# Fitting a nanobody to the charged helices of an ArnR1-like protein

This site posed the problem of holding on to exposed helices where acidic and basic side chains lie close together, with only small nonpolar patches between them. Such charges are already well solvated, so a binder must compensate for the water it displaces.

The target was an ArnR1-like winged helix-turn-helix domain-containing protein from a Candidatus Woesearchaeota archaeon, possibly a single domain of it: MPRRERLDILEDMLAAIQRKGEMRPTHLMYKANLAHRQLKHYLDELVQKELVKRTERNGSEYLLITDSGNRFLEKLKEMRAFEETFGI

The starting nanobody was: QVQLVESGGGLVQAGGSLKVSCAASGRTSRRRGKAWFRQAPGKEREFVSGINVNGNTKYADSVKGRFTISRDNTKNTVSLQMDSLKPEDTAVYYCAAAALSYSLDPDEEDYDYWGQGTQVTVSS

Computed backbone of the complex, before any changes:
Amino acid sequence: MPRRERLDILEDMLAAIQRKGEMRPTHLMYKANLAHRQLKHYLDELVQKELVKRTERNGSEYLLITDSGNRFLEKLKEMRAFEETFGI
Amino acid sequence: QVQLVESGGGLVQAGGSLKVSCAASGRTSRRRGKAWFRQAPGKEREFVSGINVNGNTKYADSVKGRFTISRDNTKNTVSLQMDSLKPEDTAVYYCAAAALSYSLDPDEEDYDYWGQGTQVTVSS
């Protein structure tokens, strides 16, 4: 997978969680249009890097964006805006 | 600020064809999923079709096989080719840009930017 497409997927996942405040993993899969393998792969990375936190409520898993995740997402959006200036 | 401008609406006879287009501009507009929604008089606005940055598409059941969504990244446009038009397709057609790049979600709340709409009228 090209590096740019990977970052675009991570951005979508973070943005989806941020917009809802919290999100179940299956809802994230639907909102970001991910196959189950993609969800597991990228979500594990986001959690390992502490950009997303897993919590549990009433036996269900929920995802929350962290402060680091918000900063990372902001930087991705800035990079995307910068690329648009140059037509990339 | 993403800006969306629809064009190509008009009057057409049932069974005919029409193509509507959406010119997108502004920061991040190229990296957003796009969709067409429509609203007939007295009805709620409904999802028609969506296309993400990878070119994957989704269609409402009522238009499958008749409508084709496409994306031209060079011109930063999204188009909806509408064939075999029926009177019930009469509506204002709106172009919308998603918050996400890959989403094909039909939920209106996932779309941050909207055009002014273009009228499509299908006569008997």

Numbering is sequential along each chain, with no antibody scheme. All structures and outcomes here were computed by a prediction model, and binding was never measured. Each trial made one or more swaps in the incumbent, the best design up to that point.

## Trial 1: R31K+S103G+D105N

R31K+S103G+D105N ranked better and became the incumbent. In CDR3, Asn105 gave up the aspartate's salt bridge to target Lys31 but took over the hydrogen bond that Ser103 had made to its backbone. In CDR1, binder Lys31 gained a salt bridge to target Glu83 and a backbone hydrogen bond to target Arg80, despite nearby positive charges. No swap could be credited individually.

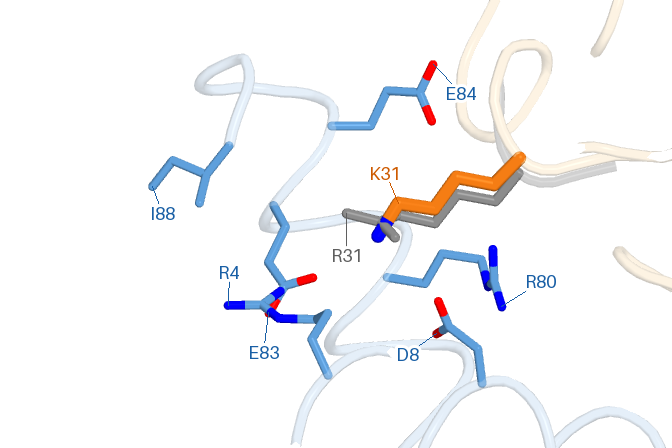
R31K near target Arg4, Arg80 and Glu83, with the old side chain gray, the new one orange and the target blue. Here and below, any dashes link polar atoms that lie close in one sampled model; the text counts only contacts that most of the models share.

## Trial 2: K31D+N56T+A99D

K31D+N56T+A99D was predicted to be severely damaging. Binder Lys31 had paired with target Glu83, and binder Ala99 had rested against target Arg19, while binder Asn56 was peripheral. The variant could not be placed reliably, so its contacts offered no explanation.

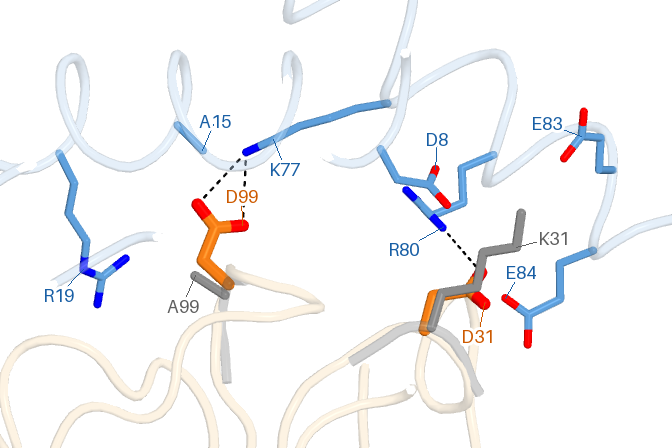
K31D and A99D, with target Arg19, Arg80 and Glu83.

## Trial 3: S101M

S101M was predicted to improve binding and was carried forward. The serine's hydrogen bond to target Arg80 disappeared, but methionine lay against target Asp8, Glu11, Asp12 and Arg80 and kept the backbone hydrogen bond to Asp12. Charged residues also have nonpolar carbon atoms, which a long, flexible side chain probably covered better.

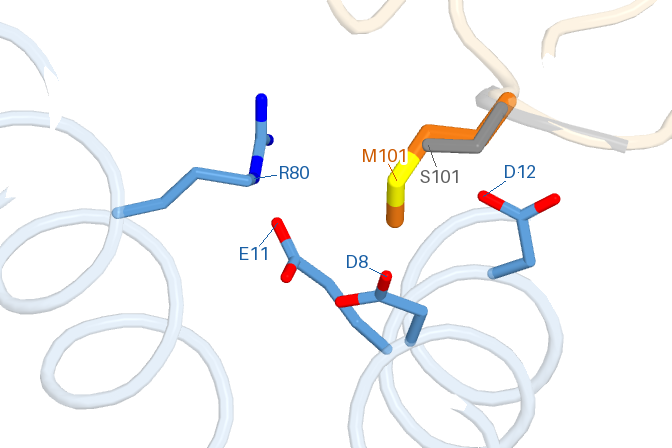
S101M among target Asp8, Glu11, Asp12 and Arg80.

## Trial 4: D112E

D112E was predicted to be tolerated, without displacing the incumbent. Either acid formed a salt bridge with target Arg19, whose flexibility presumably accommodated the extra methylene.

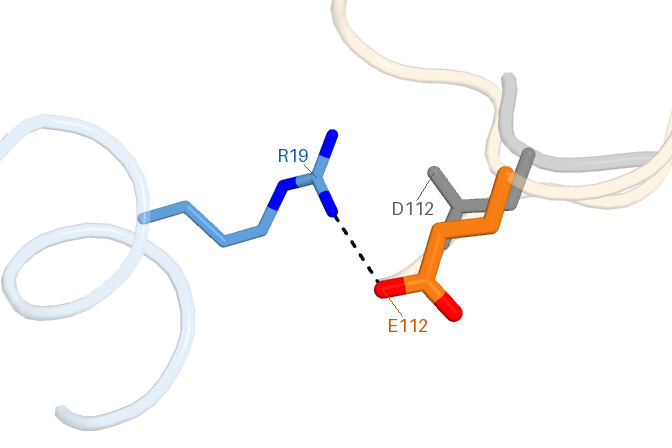
D112E beside target Arg19.

## Trial 5: L100V+D110Y

L100V+D110Y ranked far worse. Binder Asp110 had formed a salt bridge with target Lys31, whereas tyrosine only grazed target Tyr30. The nanobody shifted, moving its residue 100 from target Asp12 to Ala32 and Asn33 and lifting its Tyr102 off target Asp8 and Ile9. Either the lost charge or the shorter, branched valine could have been responsible.

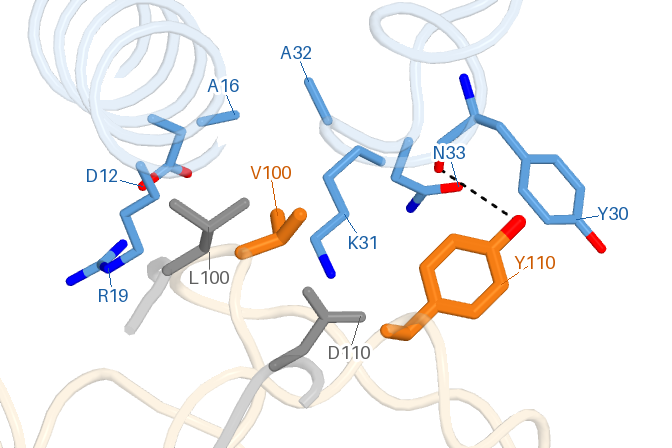
L100V and D110Y, with target Asp12, Tyr30, Lys31, Ala32 and Asn33.

## Trial 6: L100V+Y102K+D112W

By the model, L100V+Y102K+D112W was much less likely to bind. No dependable arrangement emerged. The swaps shortened the leucine on target Asp12, removed the ring on target Asp8 and Ile9, and deleted the acid paired with target Arg19, leaving several possible causes.

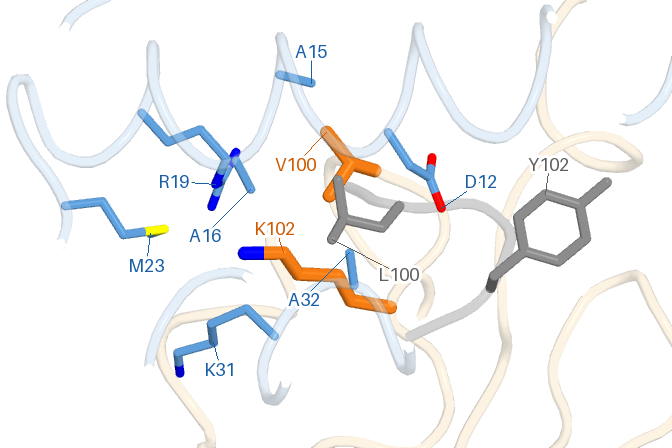
Y102K and L100V laid onto the earlier design's pose, near target Asp12, Ala15 and Ala16.

## Trial 7: R27N+Y102W+D107W

R27N+Y102W+D107W was predicted to impair binding greatly. The nanobody's position became uncertain. Its Arg27 had been marginal, so likelier causes were the loss of binder Asp107's salt bridge to target Lys31 or a bulkier ring beside target Asp8 and Ile9.

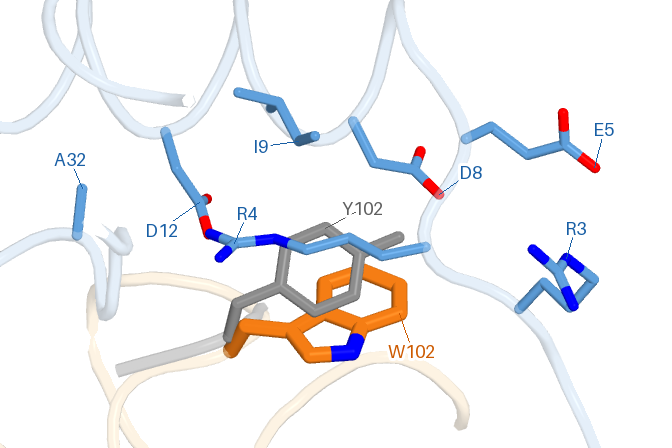
Y102W near target Asp8, Ile9 and Asp12.

## Trial 8: K31E

The charge reversal K31E ranked worse. In the incumbent, binder Lys31 now formed a salt bridge with target Asp8. Glutamate still leaned on target Arg80 but lost that pairing, which apparently mattered more than relieving repulsion from target Arg4.

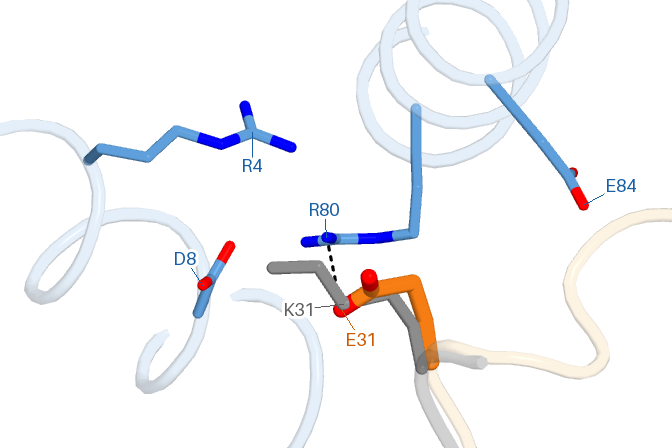
K31E with target Arg4, Asp8 and Arg80.

## Trial 9: D107K

D107K was predicted to destabilize the complex sharply. Aspartate had paired with target Lys31, while lysine found no lasting partner. Binder Asn105 also let go of target Lys31, and binder Glu109 lost its salt bridge to target Lys20, suggesting that the reversed charge unsettled this stretch of CDR3.

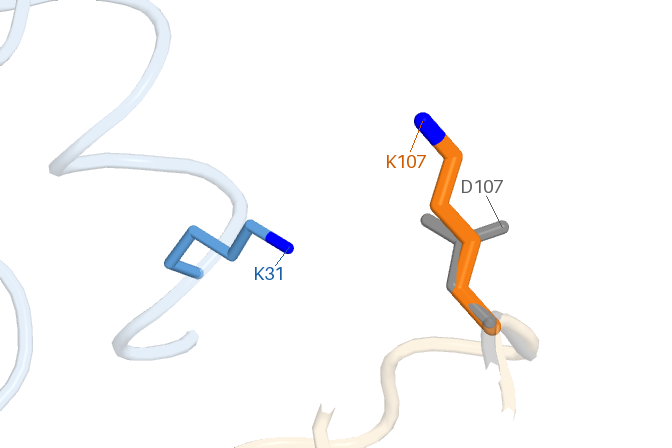
D107K and target Lys31.

## Trial 10: D112S

With D112S, binding was predicted to suffer. The salt bridge to target Arg19 became a hydrogen bond from a neutral hydroxyl. Since glutamate had been tolerated, charge seemed more important here than exact length.

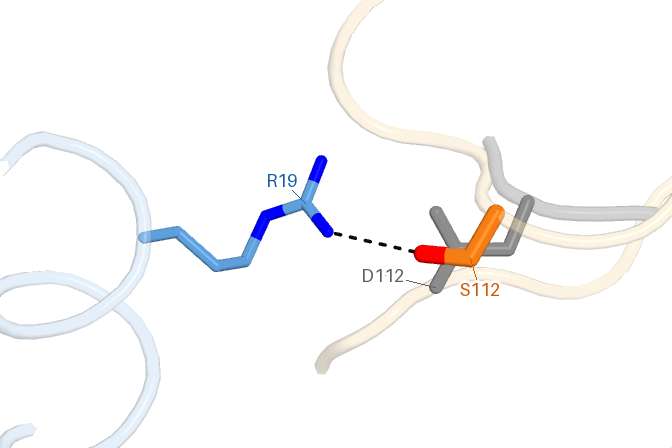
D112S beside target Arg19.

## Trial 11: K31R+L100G+M101R

K31R+L100G+M101R ranked far below the incumbent. The model found no convincing placement. Binder Leu100 and Met101 had both covered target Asp12, and replacing them with a flexible glycine and a charged arginine may have undone that packing, though the swaps were not separated.

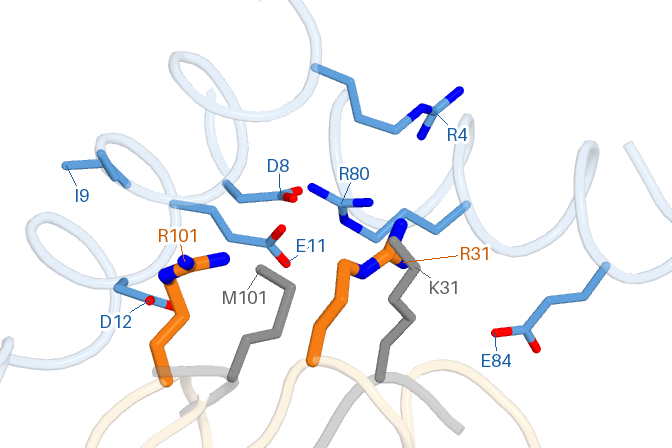
M101R and K31R, with target Asp8, Glu11, Asp12 and Arg80.

## Trial 12: Y102F+D112E

Y102F+D112E left the ranking about level, and the incumbent stayed. Phenylalanine kept the packing against target Asp8 and Ile9, extended it to Asp12, and preserved the backbone hydrogen bonds to target Asp12 and Asn33. Binder Glu112 again paired with target Arg19. The tyrosine hydroxyl looked dispensable.

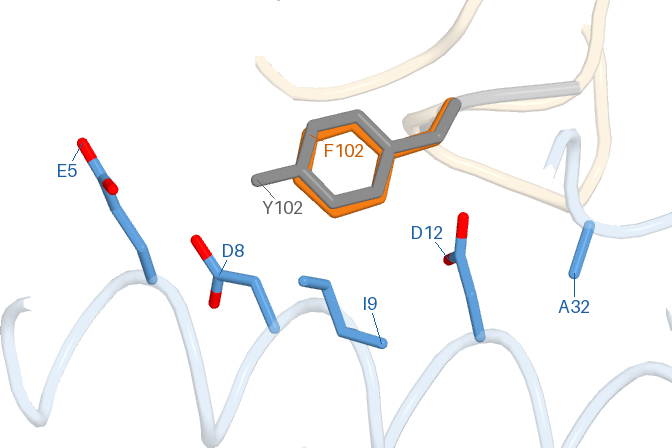
Y102F with target Asp8, Ile9 and Asp12.

## Trial 13: G103L

G103L was predicted to be damaging. Neither residue made much contact itself, but with leucine, binder Tyr102 lost its backbone hydrogen bond to target Asn33 and binder Asn105 lost its hold on target Lys31. The bulky side chain probably distorted the loop.

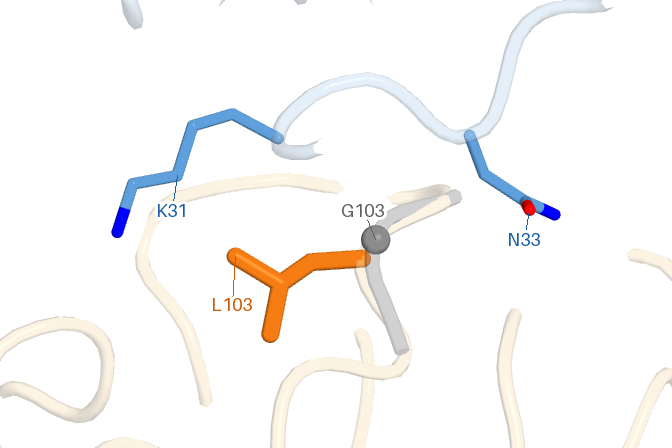
G103L near target Lys31 and Asn33.

## Trial 14: K58H+Y102F

K58H+Y102F was predicted to be neutral and was not kept. Binder position 58, in CDR2, had no persistent target contact with either side chain. Phenylalanine again sat against target Asp8, Ile9 and Asp12, consistent with the ring doing the packing.

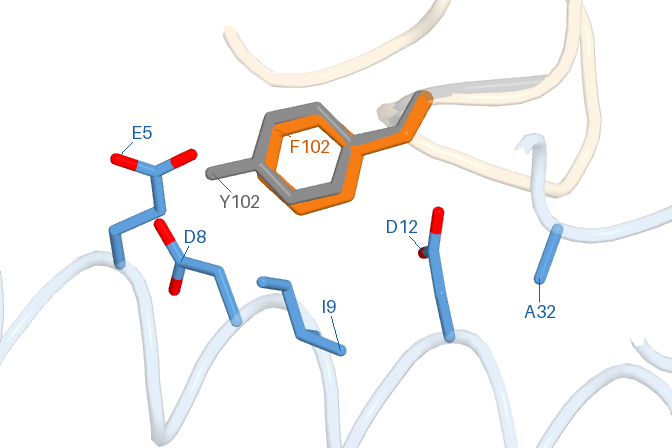
Y102F amid target Glu5, Asp8, Ile9 and Asp12.

## Trial 15: N56Y+E109D

N56Y+E109D made binding far less likely, by the model. Binder residue 56 only brushed target Asn33 before and after. Binder Asp109 kept the backbone hydrogen bond to target Arg19 but lacked glutamate's salt bridge to target Lys20. Shorter reach was a plausible cause, although the tyrosine could not be excluded.

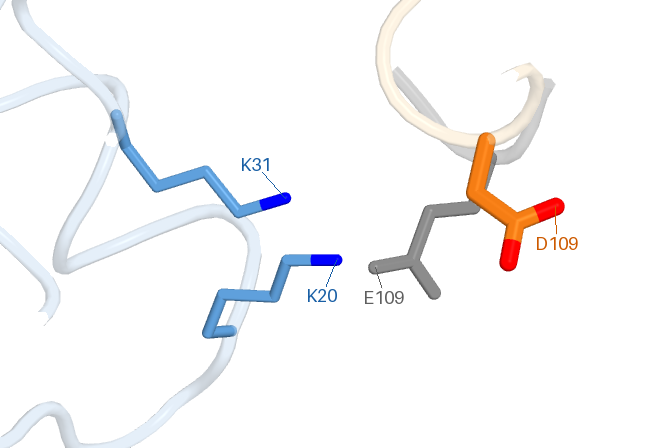
E109D with target Lys20 and Lys31.

## Trial 16: G33A+Y102F

G33A+Y102F was predicted to be advantageous and became the incumbent. Binder Phe102 packed as in earlier trials, and binder Ala33, like the glycine, made no sustained contact. Nearby in CDR1, however, Thr28 gained packing against target Ala81, while Ser29 and Arg30 gained backbone hydrogen bonds to target Glu84. Because Y102F had appeared neutral, alanine may have helped by restraining the loop, but it was never tried alone.

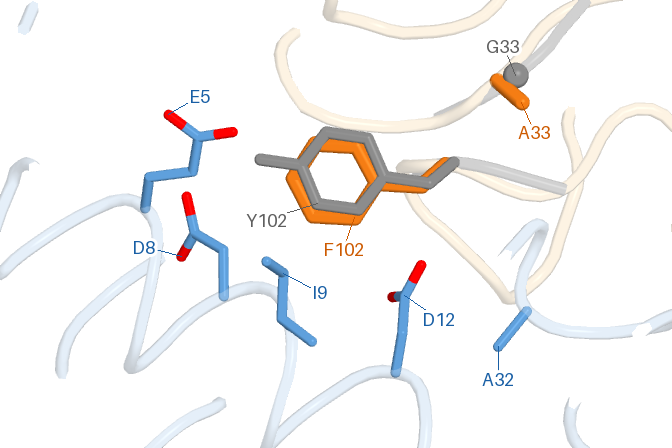
Y102F and G33A, with target Asp8, Ile9 and Asp12.

## Trial 17: M101S

The reversion M101S ranked worse. Serine recovered its hydrogen bond to target Arg80 but surrendered methionine's broad packing. CDR1 contacts also went, including binder Lys31's salt bridge to target Asp8, so methionine may have supported that loop too.

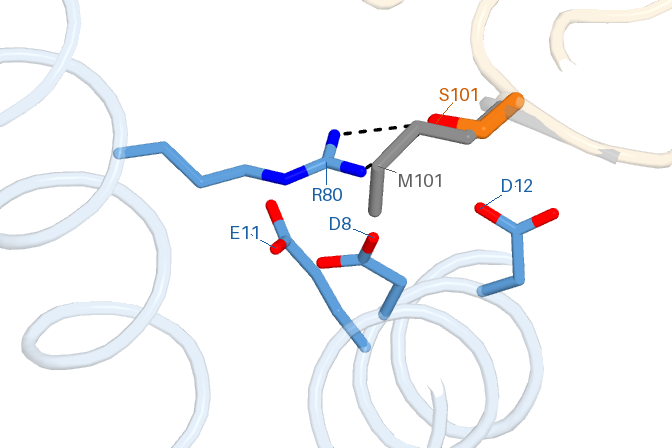
M101S among target Asp8, Glu11, Asp12 and Arg80.

## Trial 18: S29K+A99P+D110F

S29K+A99P+D110F was predicted to destabilize the complex severely. No trustworthy structure resulted. Phenylalanine removed an acid paired with target Lys31, proline may have bent the loop beside target Arg19, and lysine added charge to an already basic CDR1. Any of these could have contributed.

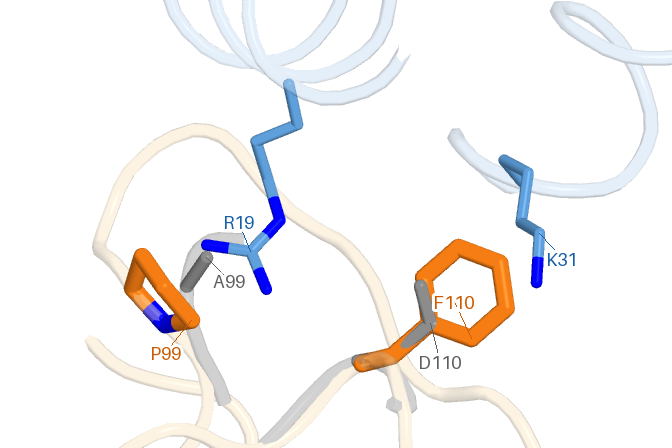
D110F and A99P, with target Arg19 and Lys31.

## Trial 19: A99S

A99S was predicted to impair binding. Alanine had nestled against target Arg19, whereas serine hardly met it, and binder Arg30 lost its packing against target Glu84. A small nonpolar group apparently suited this spot better than a hydroxyl.

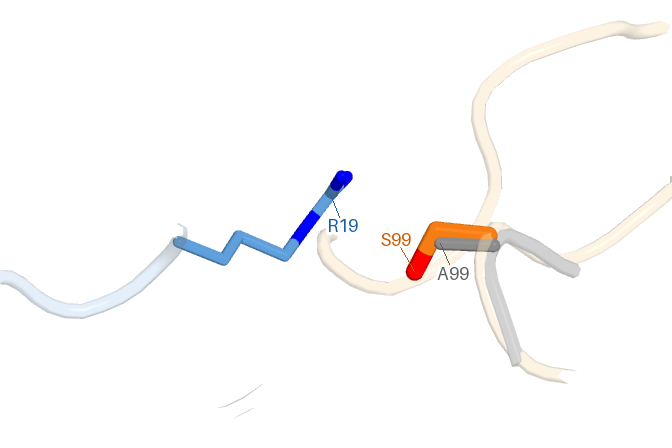
A99S beside target Arg19.

## The final design and what the target wants

The best design came from trial 16 and carried R31K+G33A+S101M+Y102F+S103G+D105N. It ranked far better than the start, with a confidently predicted interface.

Its sequence was: QVQLVESGGGLVQAGGSLKVSCAASGRTSRKRAKAWFRQAPGKEREFVSGINVNGNTKYADSVKGRFTISRDNTKNTVSLQMDSLKPEDTAVYYCAAAALMFGLNPDEEDYDYWGQGTQVTVSS

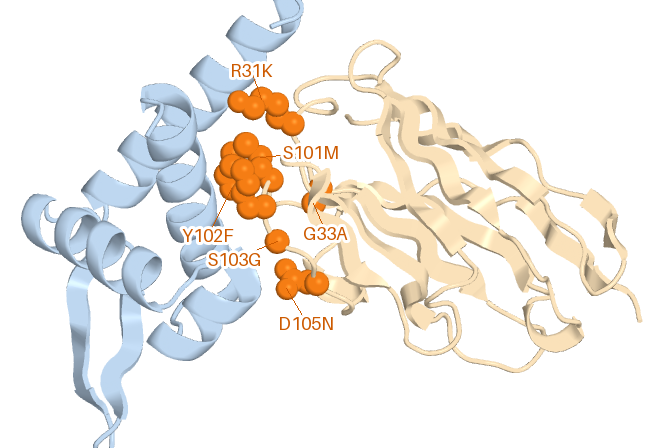
The final complex, with the target pale blue, the binder pale orange and side chains that differ from the start as orange spheres.

The predictions favored a CDR3 that began with nonpolar side chains: a small Ala99 against target Arg19, Leu100 on target Asp12, Ala15 and Ala16, a long Met101 across target Asp8 to Asp12, and phenylalanine or tyrosine at 102 against target Ile9. Glycine was preferred to leucine at binder position 103, with Asn105 bonded to the backbone of target Lys31.

Further along the loop, they favored acids: Asp107, Glu109 and Asp110 around target Lys31, and aspartate or glutamate at 112 for target Arg19. In CDR1, they favored Lys31 paired with target Asp8 and backbone hydrogen bonds to target Glu84, perhaps supported by binder Ala33.

Single swaps in the binder argued against reversing charge at 31 or especially 107, placing serine at 99, 101 or 112, and adding bulk at 103. Shrinking 100 or 109 and putting aromatic rings in place of the acids were also disfavored, though only in combinations, so those predictions warrant more caution.